# Substitutions in a minibinder against an ADP-ribosylglycohydrolase family protein

The target was an ADP-ribosylglycohydrolase family protein from Streptomycetaceae.

Target sequence: MAATLSAYAVANAAHVSQSWAWKARDAGIIHAPYTEEDVIALQVYACVAQLVWPGERRVRSEKHGLELWQSLAVNAAREAMSDPLTSAETVLWVLQDAALLATTAGERAALELDQLRGRTAFRLPLGEWIAQVPQTLAQLPTSRPRKPRPPMTAA

Starting binder: MMEQLKEIAREFGPPIESTREDGNRLYVRYEDGSEAEIVYRPENDYIRVRYRRAGSDGHKRFFYPYER

Predicted starting complex, target first:
Amino acid sequence: MAATLSAYAVANAAHVSQSWAWKARDAGIIHAPYTEEDVIALQVYACVAQLVWPGERRVRSEKHGLELWQSLAVNAAREAMSDPLTSAETVLWVLQDAALLATTAGERAALELDQLRGRTAFRLPLGEWIAQVPQTLAQLPTSRPRKPRPPMTAA
Amino acid sequence: MMEQLKEIAREFGPPIESTREDGNRLYVRYEDGSEAEIVYRPENDYIRVRYRRAGSDGHKRFFYPYER
């Protein structure tokens, strides 16, 4: 059974403030009803949204949208969540024109000698992030229903 | 779209032994025994390659933007 999560749970499990969850929702990156996949999508989104490539300027974006390389990273993370070979050893490499996933030490080493050779990339420990999600969620307090405020004196 | 998937398949390395097309997917077997599954994801406009070398216990996955 795929449990649905509150926005509070998603942000906490992704280790970001609620405003990051609101930005991601508004940008279409995560969608209610939320699941663990949305936790990982949010965590990667918040990470790549703050990255700047050497020689580039940070461009202020009031739309909270993603550039293509950022979108590839988020999409790669979502696909990793459904892949049975994903493990705590899985690494996501983010390049300006691609995203790369590898699950074993041998495949990671091969990427570094071939596809990553001579290229600037960010290394995200995606497998470790994925592995921690159930524990983080289990430790969150249970949401309490909000009680309505008592009405003011009737007019 | 299929032509771009075939171009990526040729760039991966060894000569192609056979291919099979299935909608927006291209399955590739290389002469060295390695395999690739290349798919176009129209909802987010990207291409994903899943590649396994012969004898490997893992996969590499590559994500590229679709180029028009």
């Amino acid at each position: 059974m795929a449990a649905t999560l509150s926005a509070y749970a998603v942000a906490n499990a992704a280790h970001v403030s609620q405003s990051w969850a609101w930005k991601a929702r508004d940008a279409g990156i995560i969608h209610a009803p939320y699941t663990e996949e949305d936790v990982i999508a949010l965590q990667v989104y918040a990470c790549v949204a703050q990255l700047v490539w050497p020689g580039e300027r940070r461009v202020r974006s009031e739309k909270h949208g993603l550039e293509l390389w950022q979108s590839l990273a988020v999409n790669a993370a979502r696909e990793a969540m459904s892949d049975p070979l994903t493990s705590a050893e899985t690494v996501l490499w983010v390049l300006q024109d691609a995203a790369l996933l590898a699950t074993t030490a041998g495949e990671r080493a091969a990427l570094e000698l071939d596809q990553l050779r001579g290229r600037t990339a960010f290394r995200l420990p995606l497998g470790e992030w994925i592995a921690q999600v159930p524990q983080t969620l289990a430790q969150l307090p249970t949401s309490r229903p909000r009680k309505p405020r008592p009405p003011m004196t009737a007019a | 779209m299929m032509e771009q998937l075939k171009e990526i398949a040729r760039e991966f390395g060894p000569p192609i032994e056979s291919t099979r097309e299935d909608g927006n997917r291209l399955y590739v077997r290389y002469e060295d025994g390695s395999e690739a599954e290349i798919v176009y994801r129209p909802e987010n406009d990207y291409i994903r390659v899943r590649y396994r070398r012969a004898g490997s216990d893992g996969h590499k996955r590559f994500f590229y933007p679709y180029e028009r």

All structures and effects on binding described here were computed from models of the complex, not measured.

## 1. K60N+F63M+P65L

With K60N+F63M+P65L, the prediction was looser binding than in the starting design, the first incumbent. All three sites lay on the binder's fifth strand, which paired with a target strand through backbone hydrogen bonds. Asn60 bonded to the backbone of target Leu101 but lacked the lysine's contact with Leu111. Met63 lost the ring's packing against target Ala99 and Leu101, while Leu65 added contacts with Leu68 and Asp97. The losses may have outweighed the gains, though no single substitution could be blamed.

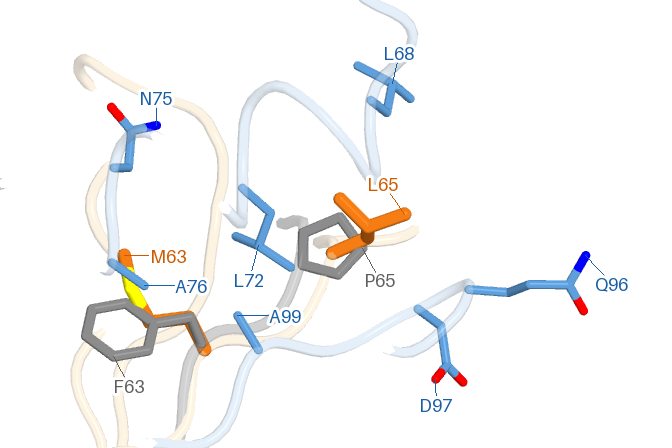
F63M and P65L near target Leu68, Leu72, Ala76 and Ala99, with old side chains gray, new ones orange and target residues blue. In every panel, a dashed line is a polar contact in that particular model; the text follows the consensus of the predictions, so the two can differ.

## 2. F63S

In terms of predicted binding, F63S made the binder far inferior to the incumbent. Phe63 had rested between the target's helical Ala76 and Glu79 and its strand residues Ala99 and Leu101. With serine, the binder could not be placed reliably. A small polar side chain probably left this largely hydrophobic patch unfilled.

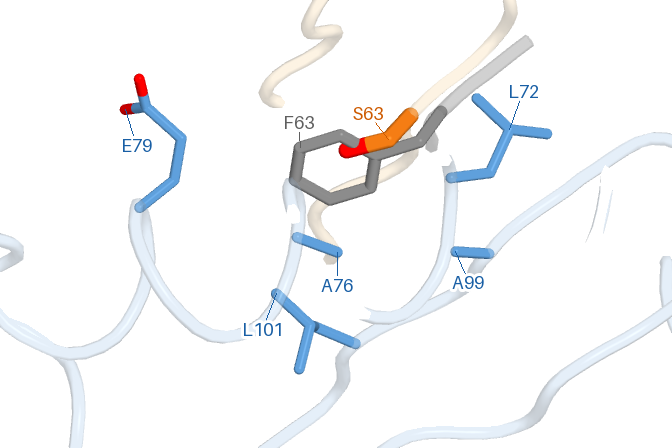
F63S beside target Ala76, Glu79, Ala99 and Leu101.

## 3. F62N+F63K

The F62N+F63K variant was predicted to associate far less readily than the incumbent, and no dependable bound arrangement emerged. Binder Phe62 had covered target Leu100, Leu111 and Gln115. Replacing both neighboring rings with a polar and a charged side chain likely removed much of the interface's hydrophobic core.

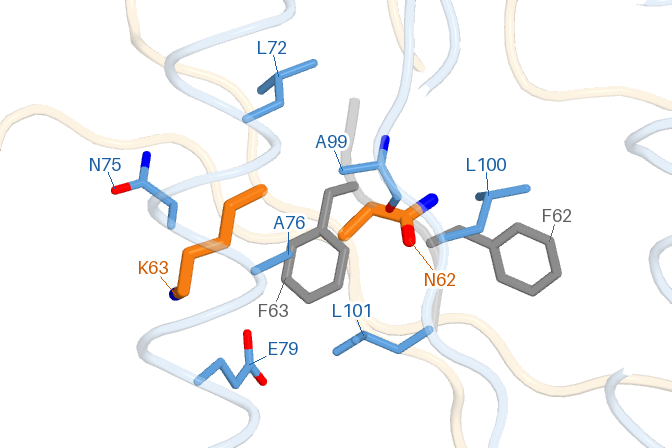
F62N and F63K with target Ala76, Ala99, Leu100 and Leu101.

## 4. F62V+F63P

Against the incumbent, F62V+F63P was predicted to leave a far poorer binder. Again, its position on the target was uncertain. Valine offered less surface than phenylalanine, and proline lacked the backbone NH used in strand pairing, so it may have disrupted the bond between binder position 63 and target Ala99.

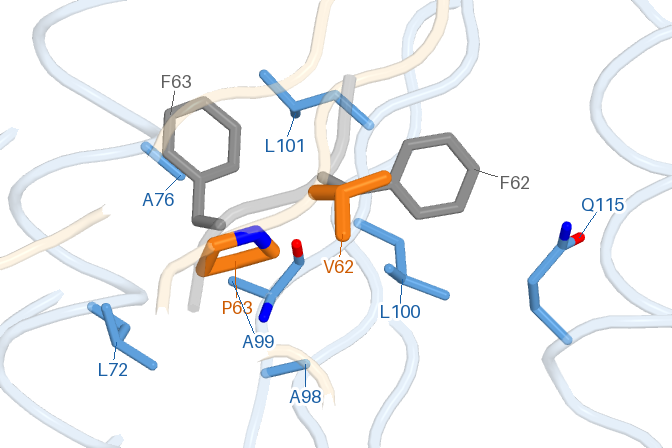
F62V and F63P, laid onto the earlier design's pose, near target Ala76, Ala99, Leu100 and Gln115.

## 5. Y46N+S56H+F63H

The Y46N+S56H+F63H variant lost predicted affinity. Tyr46, on the binder's fourth strand, had lain against target Leu72, Asn75 and Glu79 and hydrogen-bonded to the glutamate. The shorter asparagine only grazed the first two. In a binder loop, His56 lost the serine's bond to target Glu107, while His63 kept the strand pairing but no longer reached Leu101. Any of these losses could have contributed.

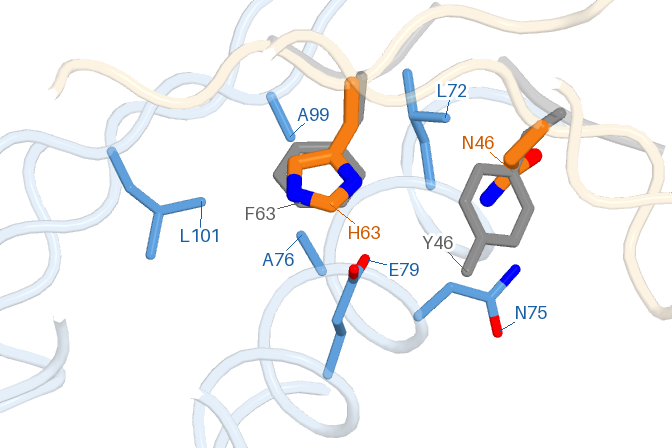
Y46N and F63H near target Leu72, Asn75, Ala76 and Glu79.

## 6. S56A+H59E+F63V

Introducing S56A+H59E+F63V gave tighter predicted binding, and this design became the incumbent. Ala56 gave up the hydrogen bond to target Glu107. Loop residue 59, which as histidine had touched target Leu85, now put a negative charge near Asp83. Val63 met Leu72 and Ala76 and kept its backbone bond to Ala99.

These contacts did not explain the gain. A new salt bridge from binder Arg50 to target Asp83 may have helped, although it had also appeared in design 5.

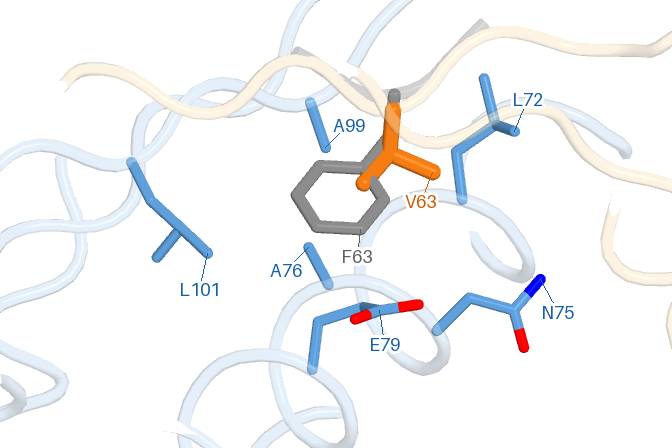
F63V among target Leu72, Ala76, Ala99 and Leu101.

## 7. A56R

For predicted binding, A56R was far inferior to the incumbent. Ala56 had only brushed target Glu107, and arginine formed no lasting contact despite its complementary charge. Meanwhile, binder Arg53 lost its salt bridge to that glutamate. A second bulky positive side chain may have disturbed the loop and displaced the existing pair.

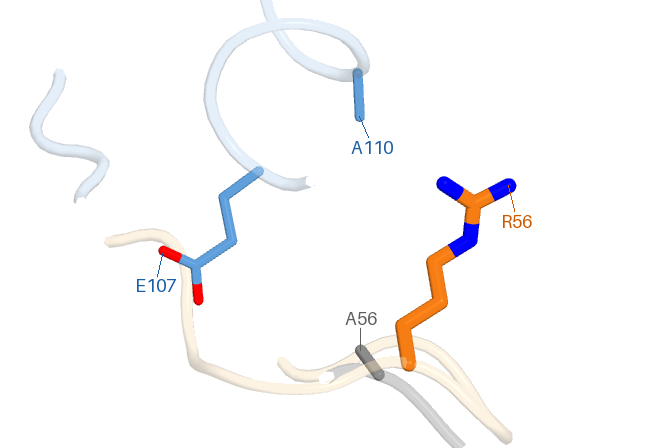
A56R near target Glu107 and Ala110.

## 8. V63F

The V63F variant was predicted to associate more readily than the incumbent and replaced it. The restored ring reached target Glu79, Ala99 and Leu101 as well as Ala76, presumably filling the site better than valine. Binder Asn44 also regained contact with target Asn75. This reversal suggested that design 6 had improved despite F63V, thanks to S56A, H59E or both, which were carried forward.

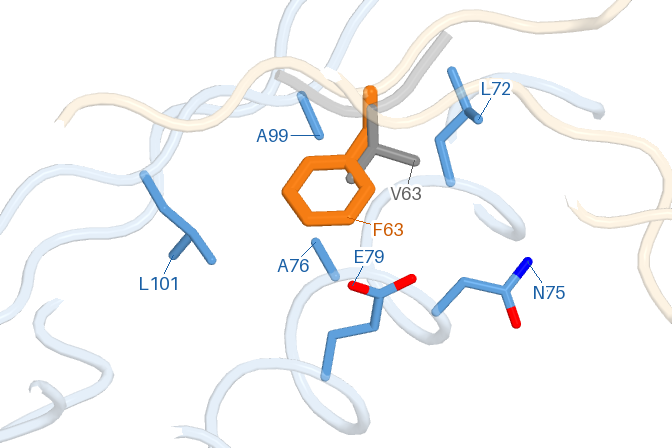
V63F beside target Ala76, Glu79, Ala99 and Leu101.

## 9. R61E+F62Y

R61E+F62Y was predicted to yield a poorer binder than the incumbent. On the pairing strand, Arg61 had formed a salt bridge with target Asp83. Glutamate kept the backbone bond to Leu101 but set like charges close together. Tyr62 retained the phenylalanine's partners, making the charge reversal the likelier cause, though it was not tested alone.

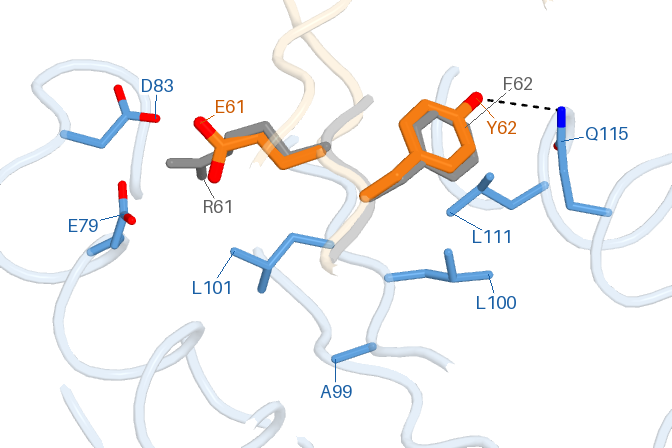
R61E and F62Y near target Asp83, Leu100, Leu101 and Leu111.

## 10. R61T

The R61T variant lost predicted affinity. Threonine preserved the packing and backbone bond with target Leu101 but did not engage Asp83. Since it introduced no repulsion, the result suggested that losing the interaction with Asp83 was costly in itself. New hydrogen bonds from binder Glu59 to target Thr103 apparently did not compensate.

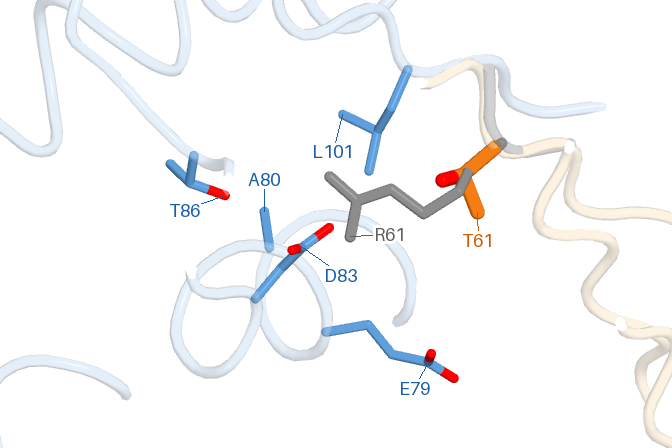
R61T near target Asp83 and Leu101.

## 11. R41Y+K60L+Y64H

With R41Y+K60L+Y64H, the modelled binding was far looser. On the binder's third strand, Tyr41 lost the arginine's salt bridge to target Glu79, and binder Tyr46 also let go of that residue. Leu60 still lay against target Glu107 and Leu111 but offered the acid no polar partner. His64 only skimmed the area around Ala98, where tyrosine had packed. The dismantled network around Glu79 was a plausible cause, but the substitutions were not separated.

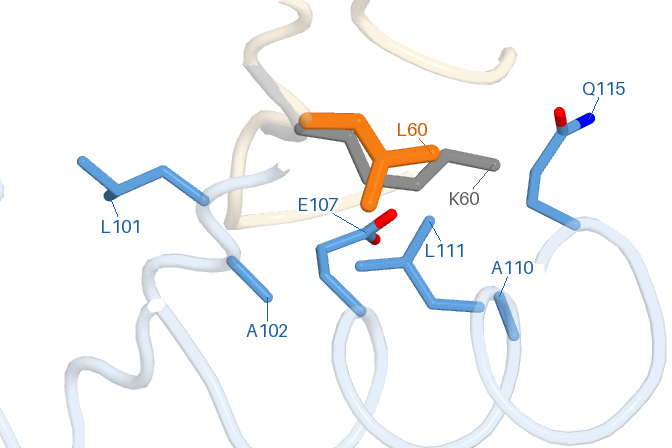
K60L near target Glu107, Ala110 and Leu111.

## 12. K60Q+R61Q

K60Q+R61Q made the binder superior in predicted binding, and it became the incumbent. Gln60 kept the lysine's packing against target Glu107 and Leu111 and added a hydrogen bond to Glu107. Gln61 replaced the salt bridge to target Asp83 with a hydrogen bond, while binder Arg48 gained a bridge to the same aspartate.

Glutamine's reach and hydrogen-bonding amide seemed to suit both sites. Position 61 could evidently forgo a positive charge if Asp83 remained engaged, though neither substitution could take sole credit.

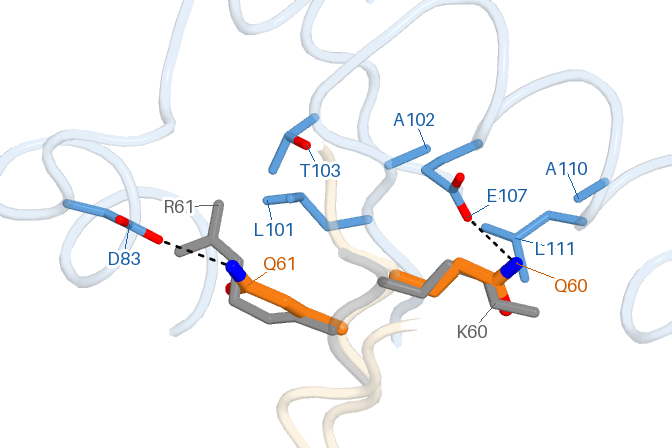
K60Q and R61Q with target Asp83, Leu101, Glu107 and Leu111.

## 13. R52K

The R52K variant was predicted to associate about as readily as the incumbent, which stayed in place. Arg52, on the binder's fourth strand, had made only glancing contact with target Leu85, and lysine made no persistent contact. The swap preserved the charge at a site that probably contributed little.

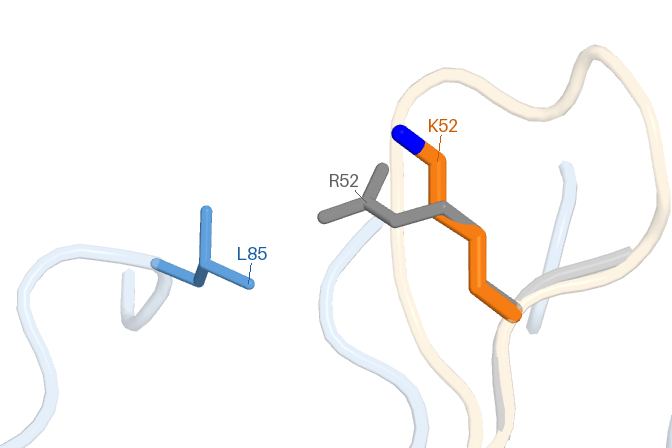
R52K near target Leu85.

## 14. N44Q

N44Q left predicted binding essentially unchanged and was not carried forward. Both amides rested against target Asn75 from a binder loop, so the extra methylene seemed to be accommodated without adding a useful interaction.

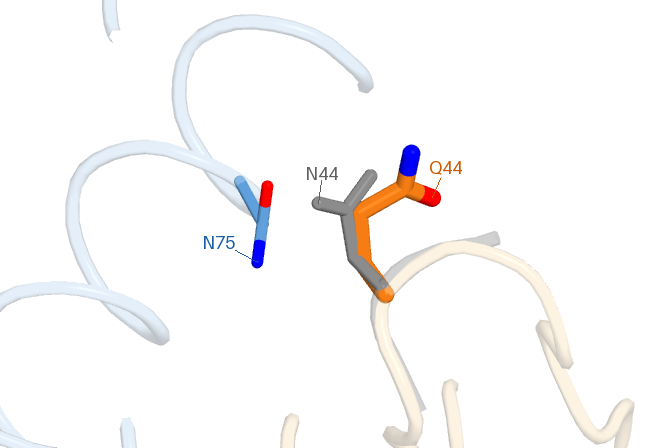
N44Q beside target Asn75.

## 15. R50E+Q60M

The R50E+Q60M variant lost a large amount of predicted affinity. On the binder's fourth strand, Glu50 abandoned the arginine's salt bridge to target Asp83. Met60 added packing against target Ala110 but lost the hydrogen bond to Glu107, and binder Glu59 lost its bonds to Thr103. Extra hydrophobic contact apparently could not offset these polar losses.

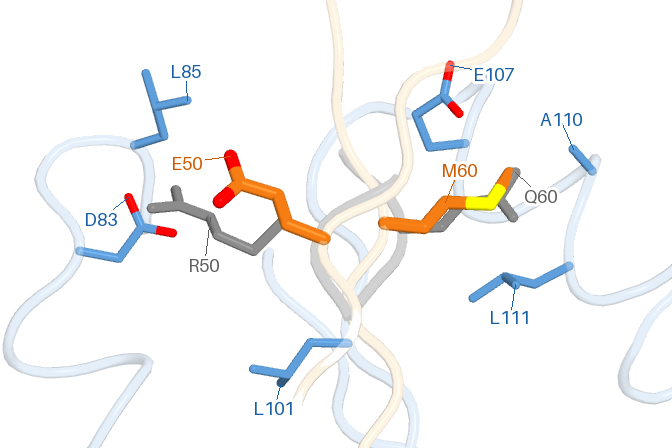
R50E and Q60M near target Asp83, Glu107, Ala110 and Leu111.

## 16. R48L+R53Q+Q61E

Introducing R48L+R53Q+Q61E gave far looser predicted binding, with no trustworthy placement on the target. In the incumbent, fourth-strand Arg48 had bridged target Glu79 and Asp83, loop residue Arg53 had paired with Glu107, and Gln61 had bonded to Asp83. Removing two positive charges and adding a negative one probably made the binder a poor match for this acidic surface.

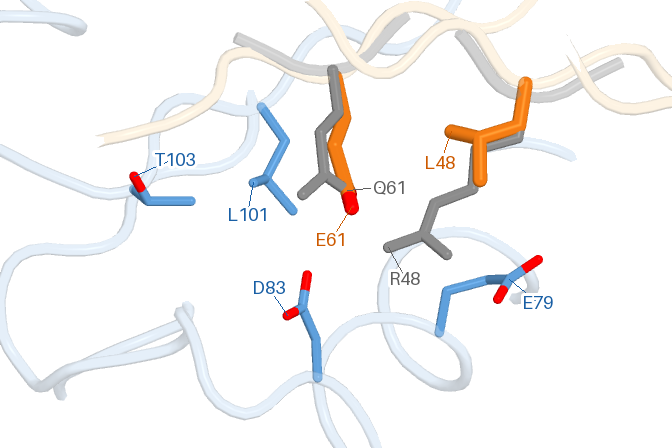
R48L and Q61E, laid onto the earlier design's pose, near target Glu79, Asp83 and Leu101.

## What the predictions favored

The best binder was design 12, carrying S56A+H59E+K60Q+R61Q. Its modelled interface was confident, and it was predicted to bind far better than the starting design.

Final binder: MMEQLKEIAREFGPPIESTREDGNRLYVRYEDGSEAEIVYRPENDYIRVRYRRAGADGEQQFFYPYER

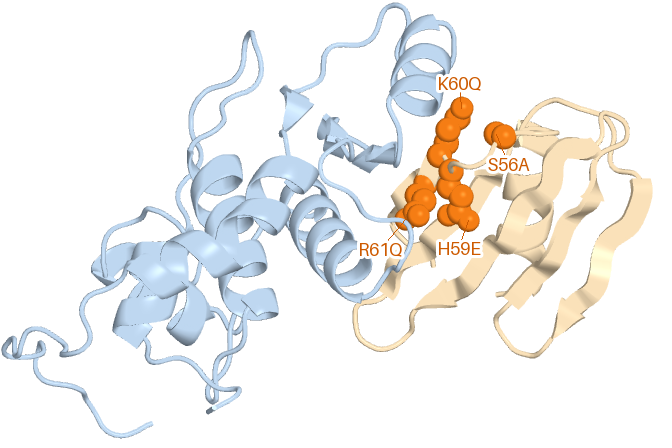
The final complex, with the target pale blue, the binder pale orange and side chains that differ from the start as orange spheres.

The predictions favored a binder strand whose positions 61 and 63 paired with the backbone of target Leu101 and Ala99, anchored by aromatic side chains. Phenylalanine was the best residue tried at 63, over target Ala76 and Ala99, while Phe62 covered Leu100 and Leu111. Binder Tyr46, Tyr64 and Pro65 extended the packing.

Around this core, the target's acids called for positive or hydrogen-bonding partners: binder Arg41, Tyr46 and Arg48 for Glu79; Arg48, Arg50 and Gln61 for Asp83; and Arg53 and Gln60 for Glu107. Ala56 and Glu59 were favored as a pair, and conservative swaps at 44 and 52 made little difference.

The clearest things to avoid were serine at 63, threonine at 61 and arginine at 56. Combined substitutions also argued against losing both central phenylalanines, putting proline at 63, placing acids at 50 or 61, and removing the arginines that met the target's carboxylates.